Antibody variants against the copper and silver efflux protein CusF

The antibody covers a patch of strands and loops on CusF, a Cu(I)/Ag(I) efflux system protein from Pseudomonadaceae. This surface mixes methionines and other nonpolar residues with threonines and basic side chains.

Target sequence: MNLAHFALATVLLLPTAQAAETATTPAVNQQPTVQTASVTGTVQKLMPEKNRIVIAHGPVPALGWPAMTMGFKATPAQIASLAPGDRIAFEFRSTGMRSTILRIEKR

Starting antibody Fv: VH: EVQLVQSGAEVKKPGSSVKVSCKASGGTLNDSVVSWVRQAPGQGLEWMGAIDTLVNTANYAQKFQGRVTITADESTSTAYMELSSLRSEDTAVYYCARLSLEEDGVYYWGQGTLVTVSS VL: NFMLTQPHSVSESPGKTVTISCTRSSGSITSNVVQWYQQRPGSAPTTVIYEAYKRPSGVPDRFSGSIDSSSNSASLTISGLKTEDEADYYCQSDEFRTLALIFGGGTKLTVL

Antibody residues are marked HC (heavy chain) or LC (light chain) and numbered sequentially along each chain. Unmarked residues belong to the target. All structures and outcomes here are computed predictions, with no experiment behind them. Each mutant is made from, and compared with, the best design so far, called the parent.

1. Problem: LC Y53, in CDR-L2, has no stable contact with the target. What does LC Y53T do? Solution: The edit is predicted to be neutral, and the parent stays. The mutant's placement is uncertain, so its contacts cannot explain the result.

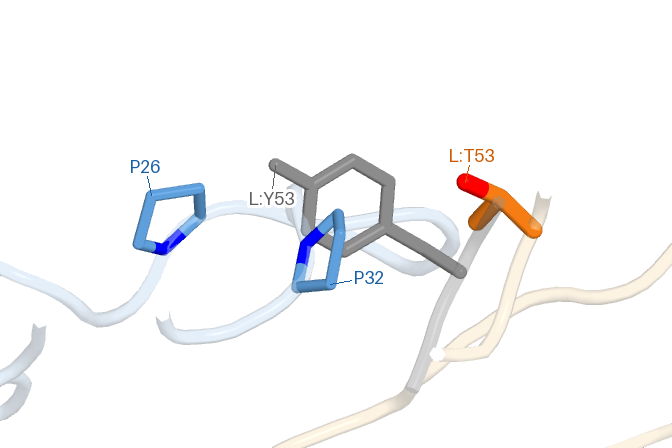
LC Y53T is shown with the old side chain in gray, the new one in orange, and target P26 and P32 in blue. The close-ups each come from a single predicted structure, whose polar contacts are dashed; the discussion ignores those that don't recur across predictions.

2. Problem: HC L54 lies against target M47, V54 and G71, and LC F96 against W65, M68, G96 and M97. How does HC L54F + LC F96L fare? Solution: It ranks lower and is set aside. No reliable pose emerges. Both edits reshape nonpolar contacts, and either could be responsible.

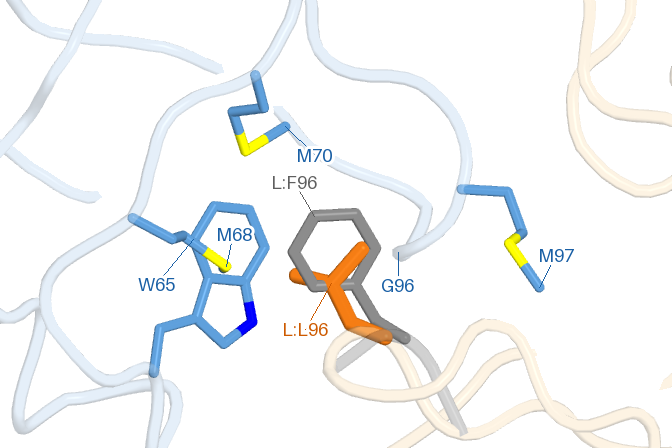
LC F96L is shown with target W65, M68, M70, G96 and M97.

3. Problem: HC D31, in CDR-H1, rests against target R52 and forms a salt bridge with it. What follows from HC D31G? Solution: The ranking hardly moves, so the parent is retained. In a shifted pose, the glycine only grazes K50 and R52. The salt bridge appears dispensable in this setting.

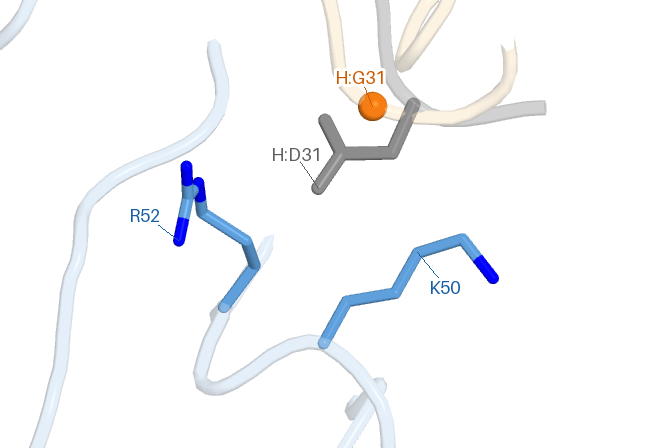
HC D31G appears beside target K50 and R52.

4. Problem: HC E103, in CDR-H3, makes no lasting target contact. Does HC E103D matter? Solution: The modelled interface improves, and this mutant becomes the parent. HC D103 makes a backbone hydrogen bond to target R98. As the pose shifts, LC E51 gains a salt bridge with R98 and LC Y53 meets Q30, while HC D104 stops packing against R98. The shorter side chain keeps its charge and may let the loop settle better around this arginine.

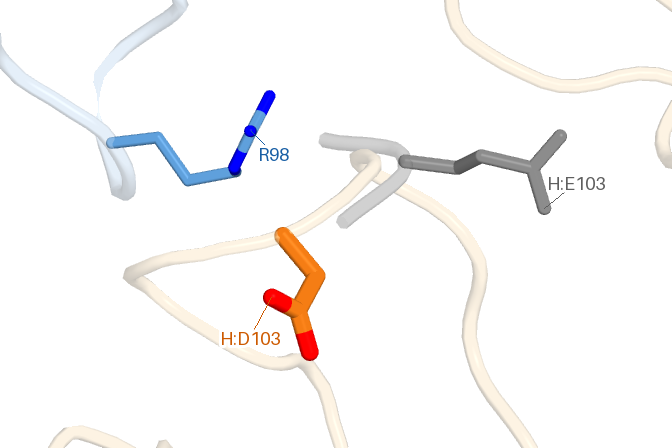
HC E103D is drawn with target R98.

5. Problem: HC Y107, in CDR-H3, only brushes target M97. What is expected of HC Y107T? Solution: It is predicted to impair binding and is dropped. The threonine holds no steady contact, and the pose moves so that HC L101 meets M97 while HC L99 leaves R98. The aromatic ring may support the loop's shape despite touching little of the target.

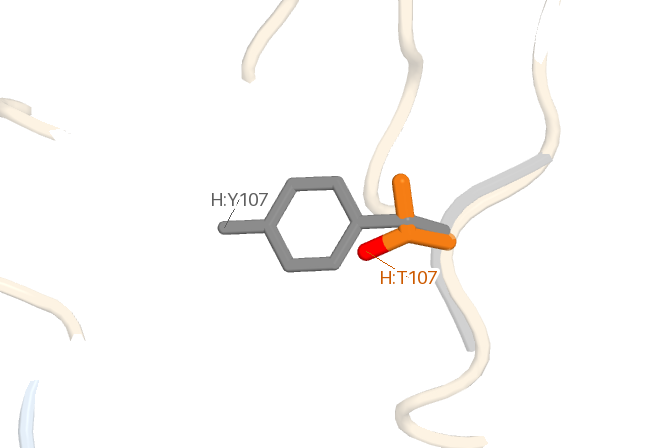
HC Y107T is shown with no target residue near enough to draw.

6. Problem: HC D104, in CDR-H3, now has only marginal contact with target R98. How does HC D104Y compare? Solution: It ranks far lower, leaving the parent in place. There is no dependable pose to inspect. Losing a negative charge near the arginine, or crowding the loop with a ring, could account for the drop.

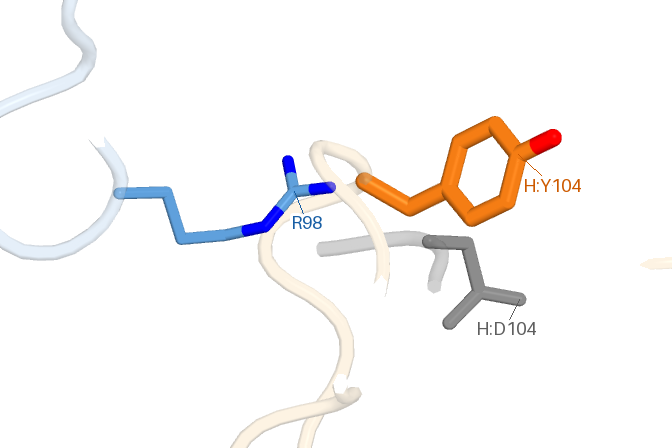
HC D104Y appears with target R98.

7. Problem: In the current parent, LC Y53 lies against target Q30 and Q31 and hydrogen-bonds to the Q31 backbone. What does LC Y53T do here? Solution: The predicted effect is again neutral, and the edit is not kept. The threonine just reaches N29. The shifted pose adds a salt bridge between HC E102 and R52 but separates HC L99 from R98, so gains and losses may cancel.

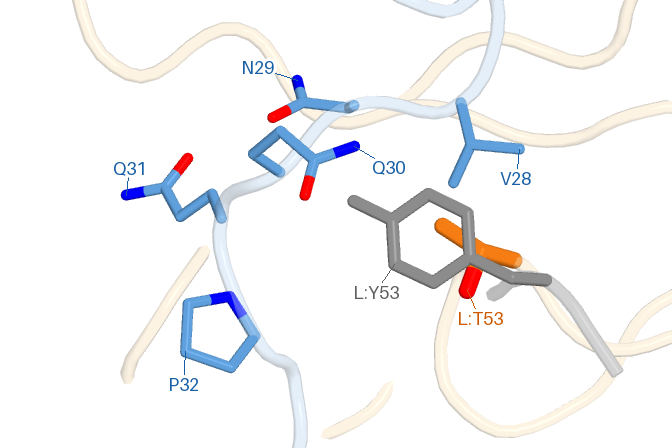
LC Y53T is shown along target V28, N29, Q30, Q31 and P32.

8. Problem: LC R97, in CDR-L3, leans on target P66 and M68. What happens with LC R97H? Solution: The modelled interaction is about as strong as before, and the parent stands. Histidine touches the same residues, suggesting that this contact depends more on side-chain surface than on arginine's charge.

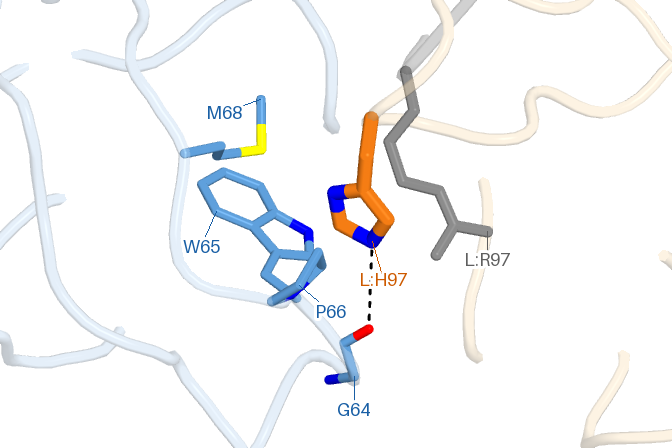
LC R97H is drawn with target G64, W65, P66 and M68.

9. Problem: LC L101, in CDR-L3, makes glancing contact with target M97. What is the effect of LC L101H? Solution: The modelled interface deteriorates, so the edit is discarded. Histidine has no stable target contact, HC L101 gains contact with M97, and HC L99 loses R98. A polar ring may disturb the antibody's own packing near the methionine.

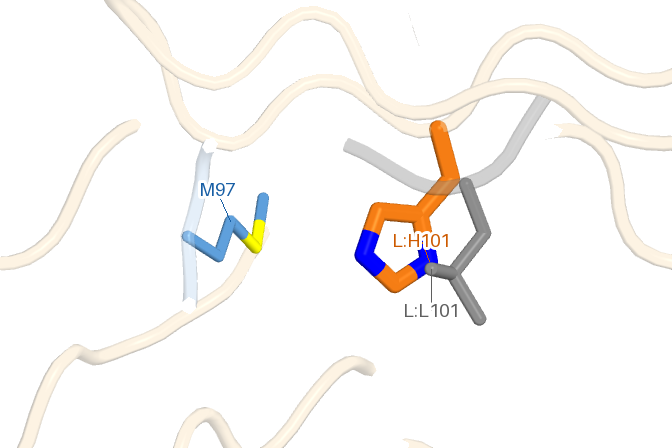
LC L101H appears near target M97.

10. Problem: LC V33, in CDR-L1, contacts target T33 and T95, while LC D94, in CDR-L3, contacts M97. Where does LC V33Q + LC D94S rank? Solution: It ranks far below the parent and is rejected. The complex cannot be modelled with confidence. Glutamine might crowd the threonines, or serine might support M97 less well, but the effects cannot be separated.

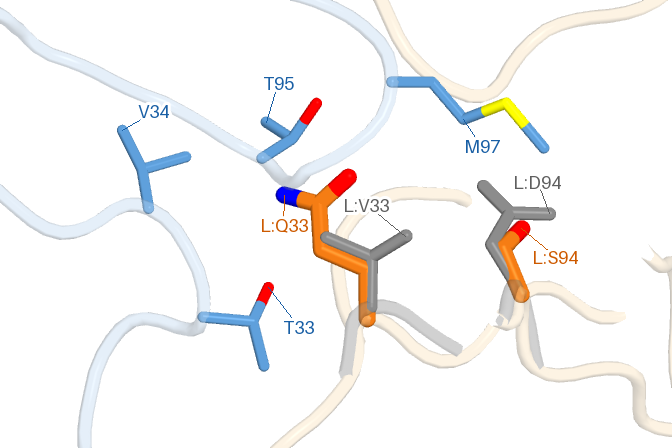
LC V33Q + LC D94S is shown with target T33, V34, T95 and M97.

11. Problem: In CDR-L3, LC L99 sits against target M97 and LC L101 skims it. What comes of LC L99T + LC L101F? Solution: The pair is predicted to be deleterious and is not carried forward. Threonine still meets M97, phenylalanine has no steady contact, and a shift brings LC F96 against M70. Either added polarity or added bulk could spoil the fit around M97.

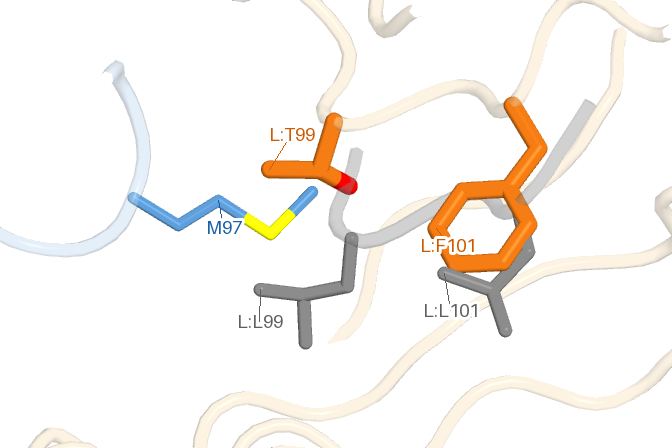
LC L99T + LC L101F is drawn with target M97.

12. Problem: In this parent, HC D31 rests against target K50. What does HC D31R do? Solution: It is predicted to impair binding severely, and the parent is unchanged. No trustworthy pose is available. Since glycine is tolerated here in the starting design, a long positive side chain near K50 and R52 is a likelier cause than loss of the acid alone.

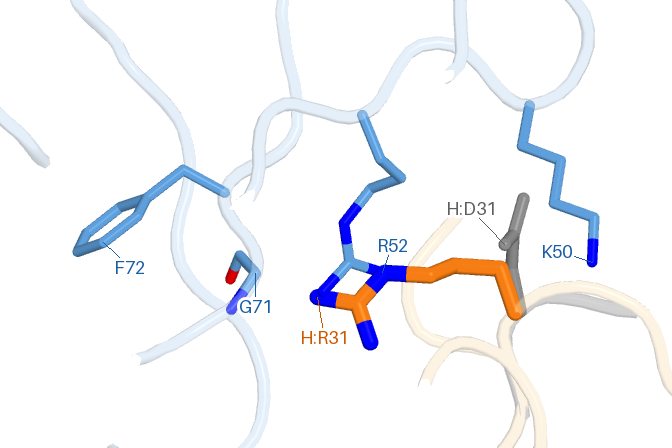
HC D31R appears with target K50, R52, G71 and F72.

13. Problem: HC N30, in CDR-H1, has no persistent target contact, and LC A52, in CDR-L2, grazes target T33. How does HC N30D + LC A52V fare? Solution: The modelled interaction gets stronger, and both edits enter the parent. HC D30 forms a salt bridge with K50, while LC V52 still only grazes T33. The pose shifts, restoring the bridge from HC D31 to R52 and bringing HC L101 onto M97, though HC L99 leaves R98. Charge pairing is a plausible reason, but neither edit is tested alone.

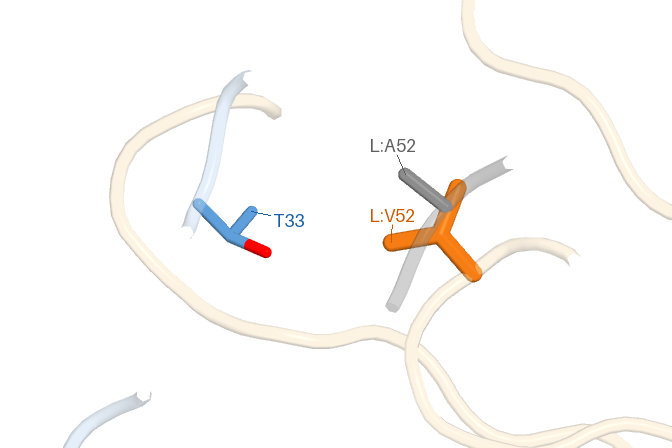
LC A52V is shown beside target T33.

14. Problem: LC D94 lies against target M97. What follows from LC D94Q? Solution: The mutant ranks lower and is set aside. Glutamine keeps the M97 contact, but the altered pose puts LC K54 close to R98. Repulsion between these positive charges may contribute to the loss.

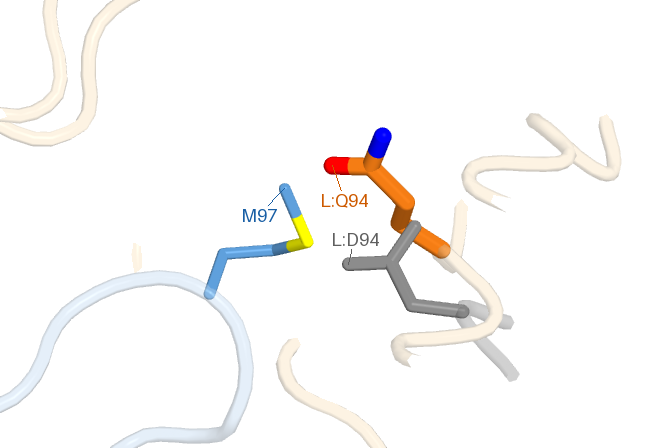
LC D94Q is drawn with target M97.

15. Problem: HC D30 pairs with target K50, and LC Y53 now rests on Q30 and P32. What is expected of HC D30A + LC Y53A? Solution: The modelled interaction gets weaker, so neither edit is kept. The pose moves, leaving HC A30 scarcely touching K50 and LC A53 without a stable contact. The earlier tolerance of LC Y53T points toward the lost salt bridge, although alanine at LC position 53 could also carry a cost.

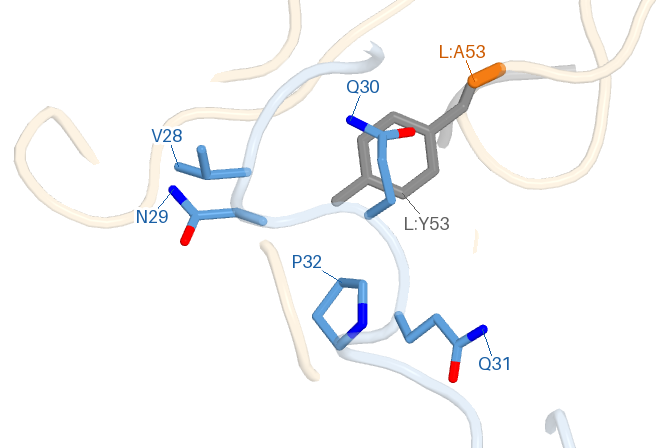
LC Y53A appears along target V28, N29, Q30, Q31 and P32.

16. Problem: LC F96, in CDR-L3, contacts target W65, M68, G96 and M97. What happens with LC F96V? Solution: The edit is predicted to be strongly beneficial, and the mutant becomes the parent. Valine keeps W65 and M97. In the shifted pose, HC V55 reaches M70, LC V33 reaches G96, and LC E51 reaches T95. A compact nonpolar residue may let neighboring loops seat more closely. Leucine is also smaller than phenylalanine, but its effect in mutant 2 is entangled with HC L54F.

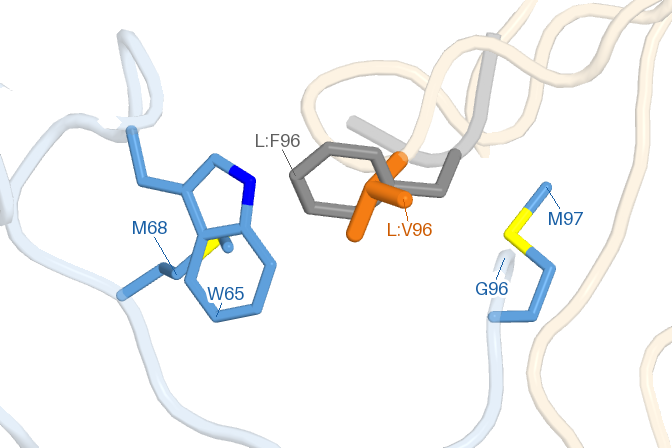
LC F96V is shown with target W65, M68, G96 and M97.

17. Problem: HC E102, in CDR-H3, lightly touches target K50. Does HC E102G make a difference? Solution: It ranks about level with the parent, which is retained. Glycine makes no steady contact, and HC V55 loses M70. Neither the glutamate nor that particular contact seems essential.

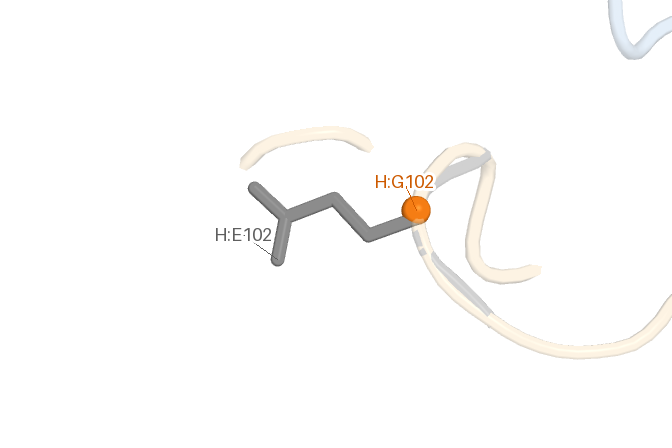
HC E102G is shown with no target residue within drawing range.

18. Problem: HC Y107 still just brushes target M97. What is the effect of HC Y107R? Solution: The modelled interface deteriorates sharply, and the edit is dropped. Arginine also only brushes M97, but the pose changes. HC V33 meets M97, HC L101 makes a backbone hydrogen bond to R52, and LC V96 meets G96, while HC V55 loses T69 and M70 and LC V33 loses G96. Together with HC Y107T, this suggests that the tyrosine helps position the binding loops.

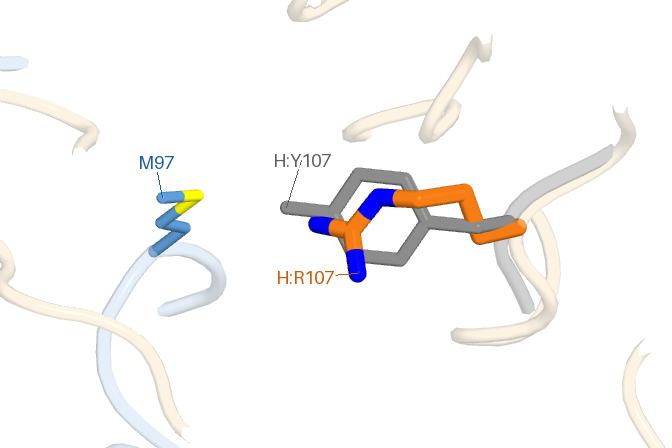
HC Y107R appears near target M97.

The best design overall is mutant 16, which carries HC N30D + HC E103D + LC A52V + LC F96V. It ranks far higher than the start, and its interface is predicted with confidence.

Final sequence: VH: EVQLVQSGAEVKKPGSSVKVSCKASGGTLDDSVVSWVRQAPGQGLEWMGAIDTLVNTANYAQKFQGRVTITADESTSTAYMELSSLRSEDTAVYYCARLSLEDDGVYYWGQGTLVTVSS VL: NFMLTQPHSVSESPGKTVTISCTRSSGSITSNVVQWYQQRPGSAPTTVIYEVYKRPSGVPDRFSGSIDSSSNSASLTISGLKTEDEADYYCQSDEVRTLALIFGGGTKLTVL

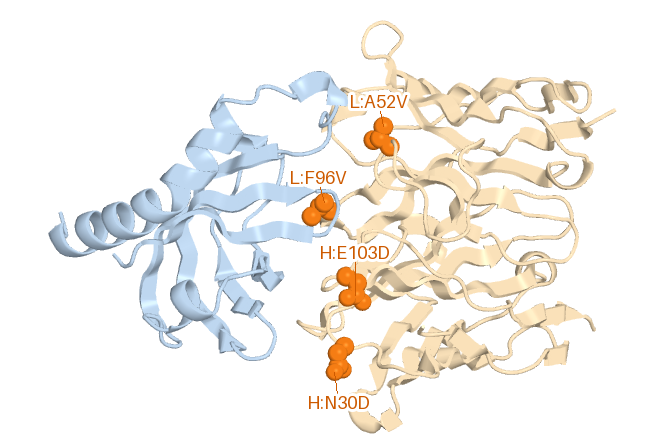
The whole final complex is shown with the target in pale blue, the antibody in pale orange, and side chains that differ from the start as orange spheres.

What does this target want from a binder? The predictions favor a largely nonpolar cradle for target M97, formed by HC L99, HC L101, LC V96 and LC L99 together with LC D94. At LC position 96, which also meets W65, compact valine is preferred to phenylalanine. Other aliphatic residues extend the interface: HC L54 and HC V55 cover target M47, V54, T69 and M70, and LC V33 covers T95 and G96.

The predictions also favor acids facing the target's basic residues. HC D30 pairs with K50, LC E51 with R98, and HC D31, more dispensably, with R52. At HC position 103, which makes a backbone hydrogen bond to R98, aspartate ranks above glutamate.

The models disfavor arginine at HC position 31, tyrosine at HC position 104, glutamine at LC position 94 and histidine at LC position 101. They also favor keeping HC Y107. Like HC D104 and LC L101, it has little direct contact with the target, yet each replacement tried is predicted to impair binding.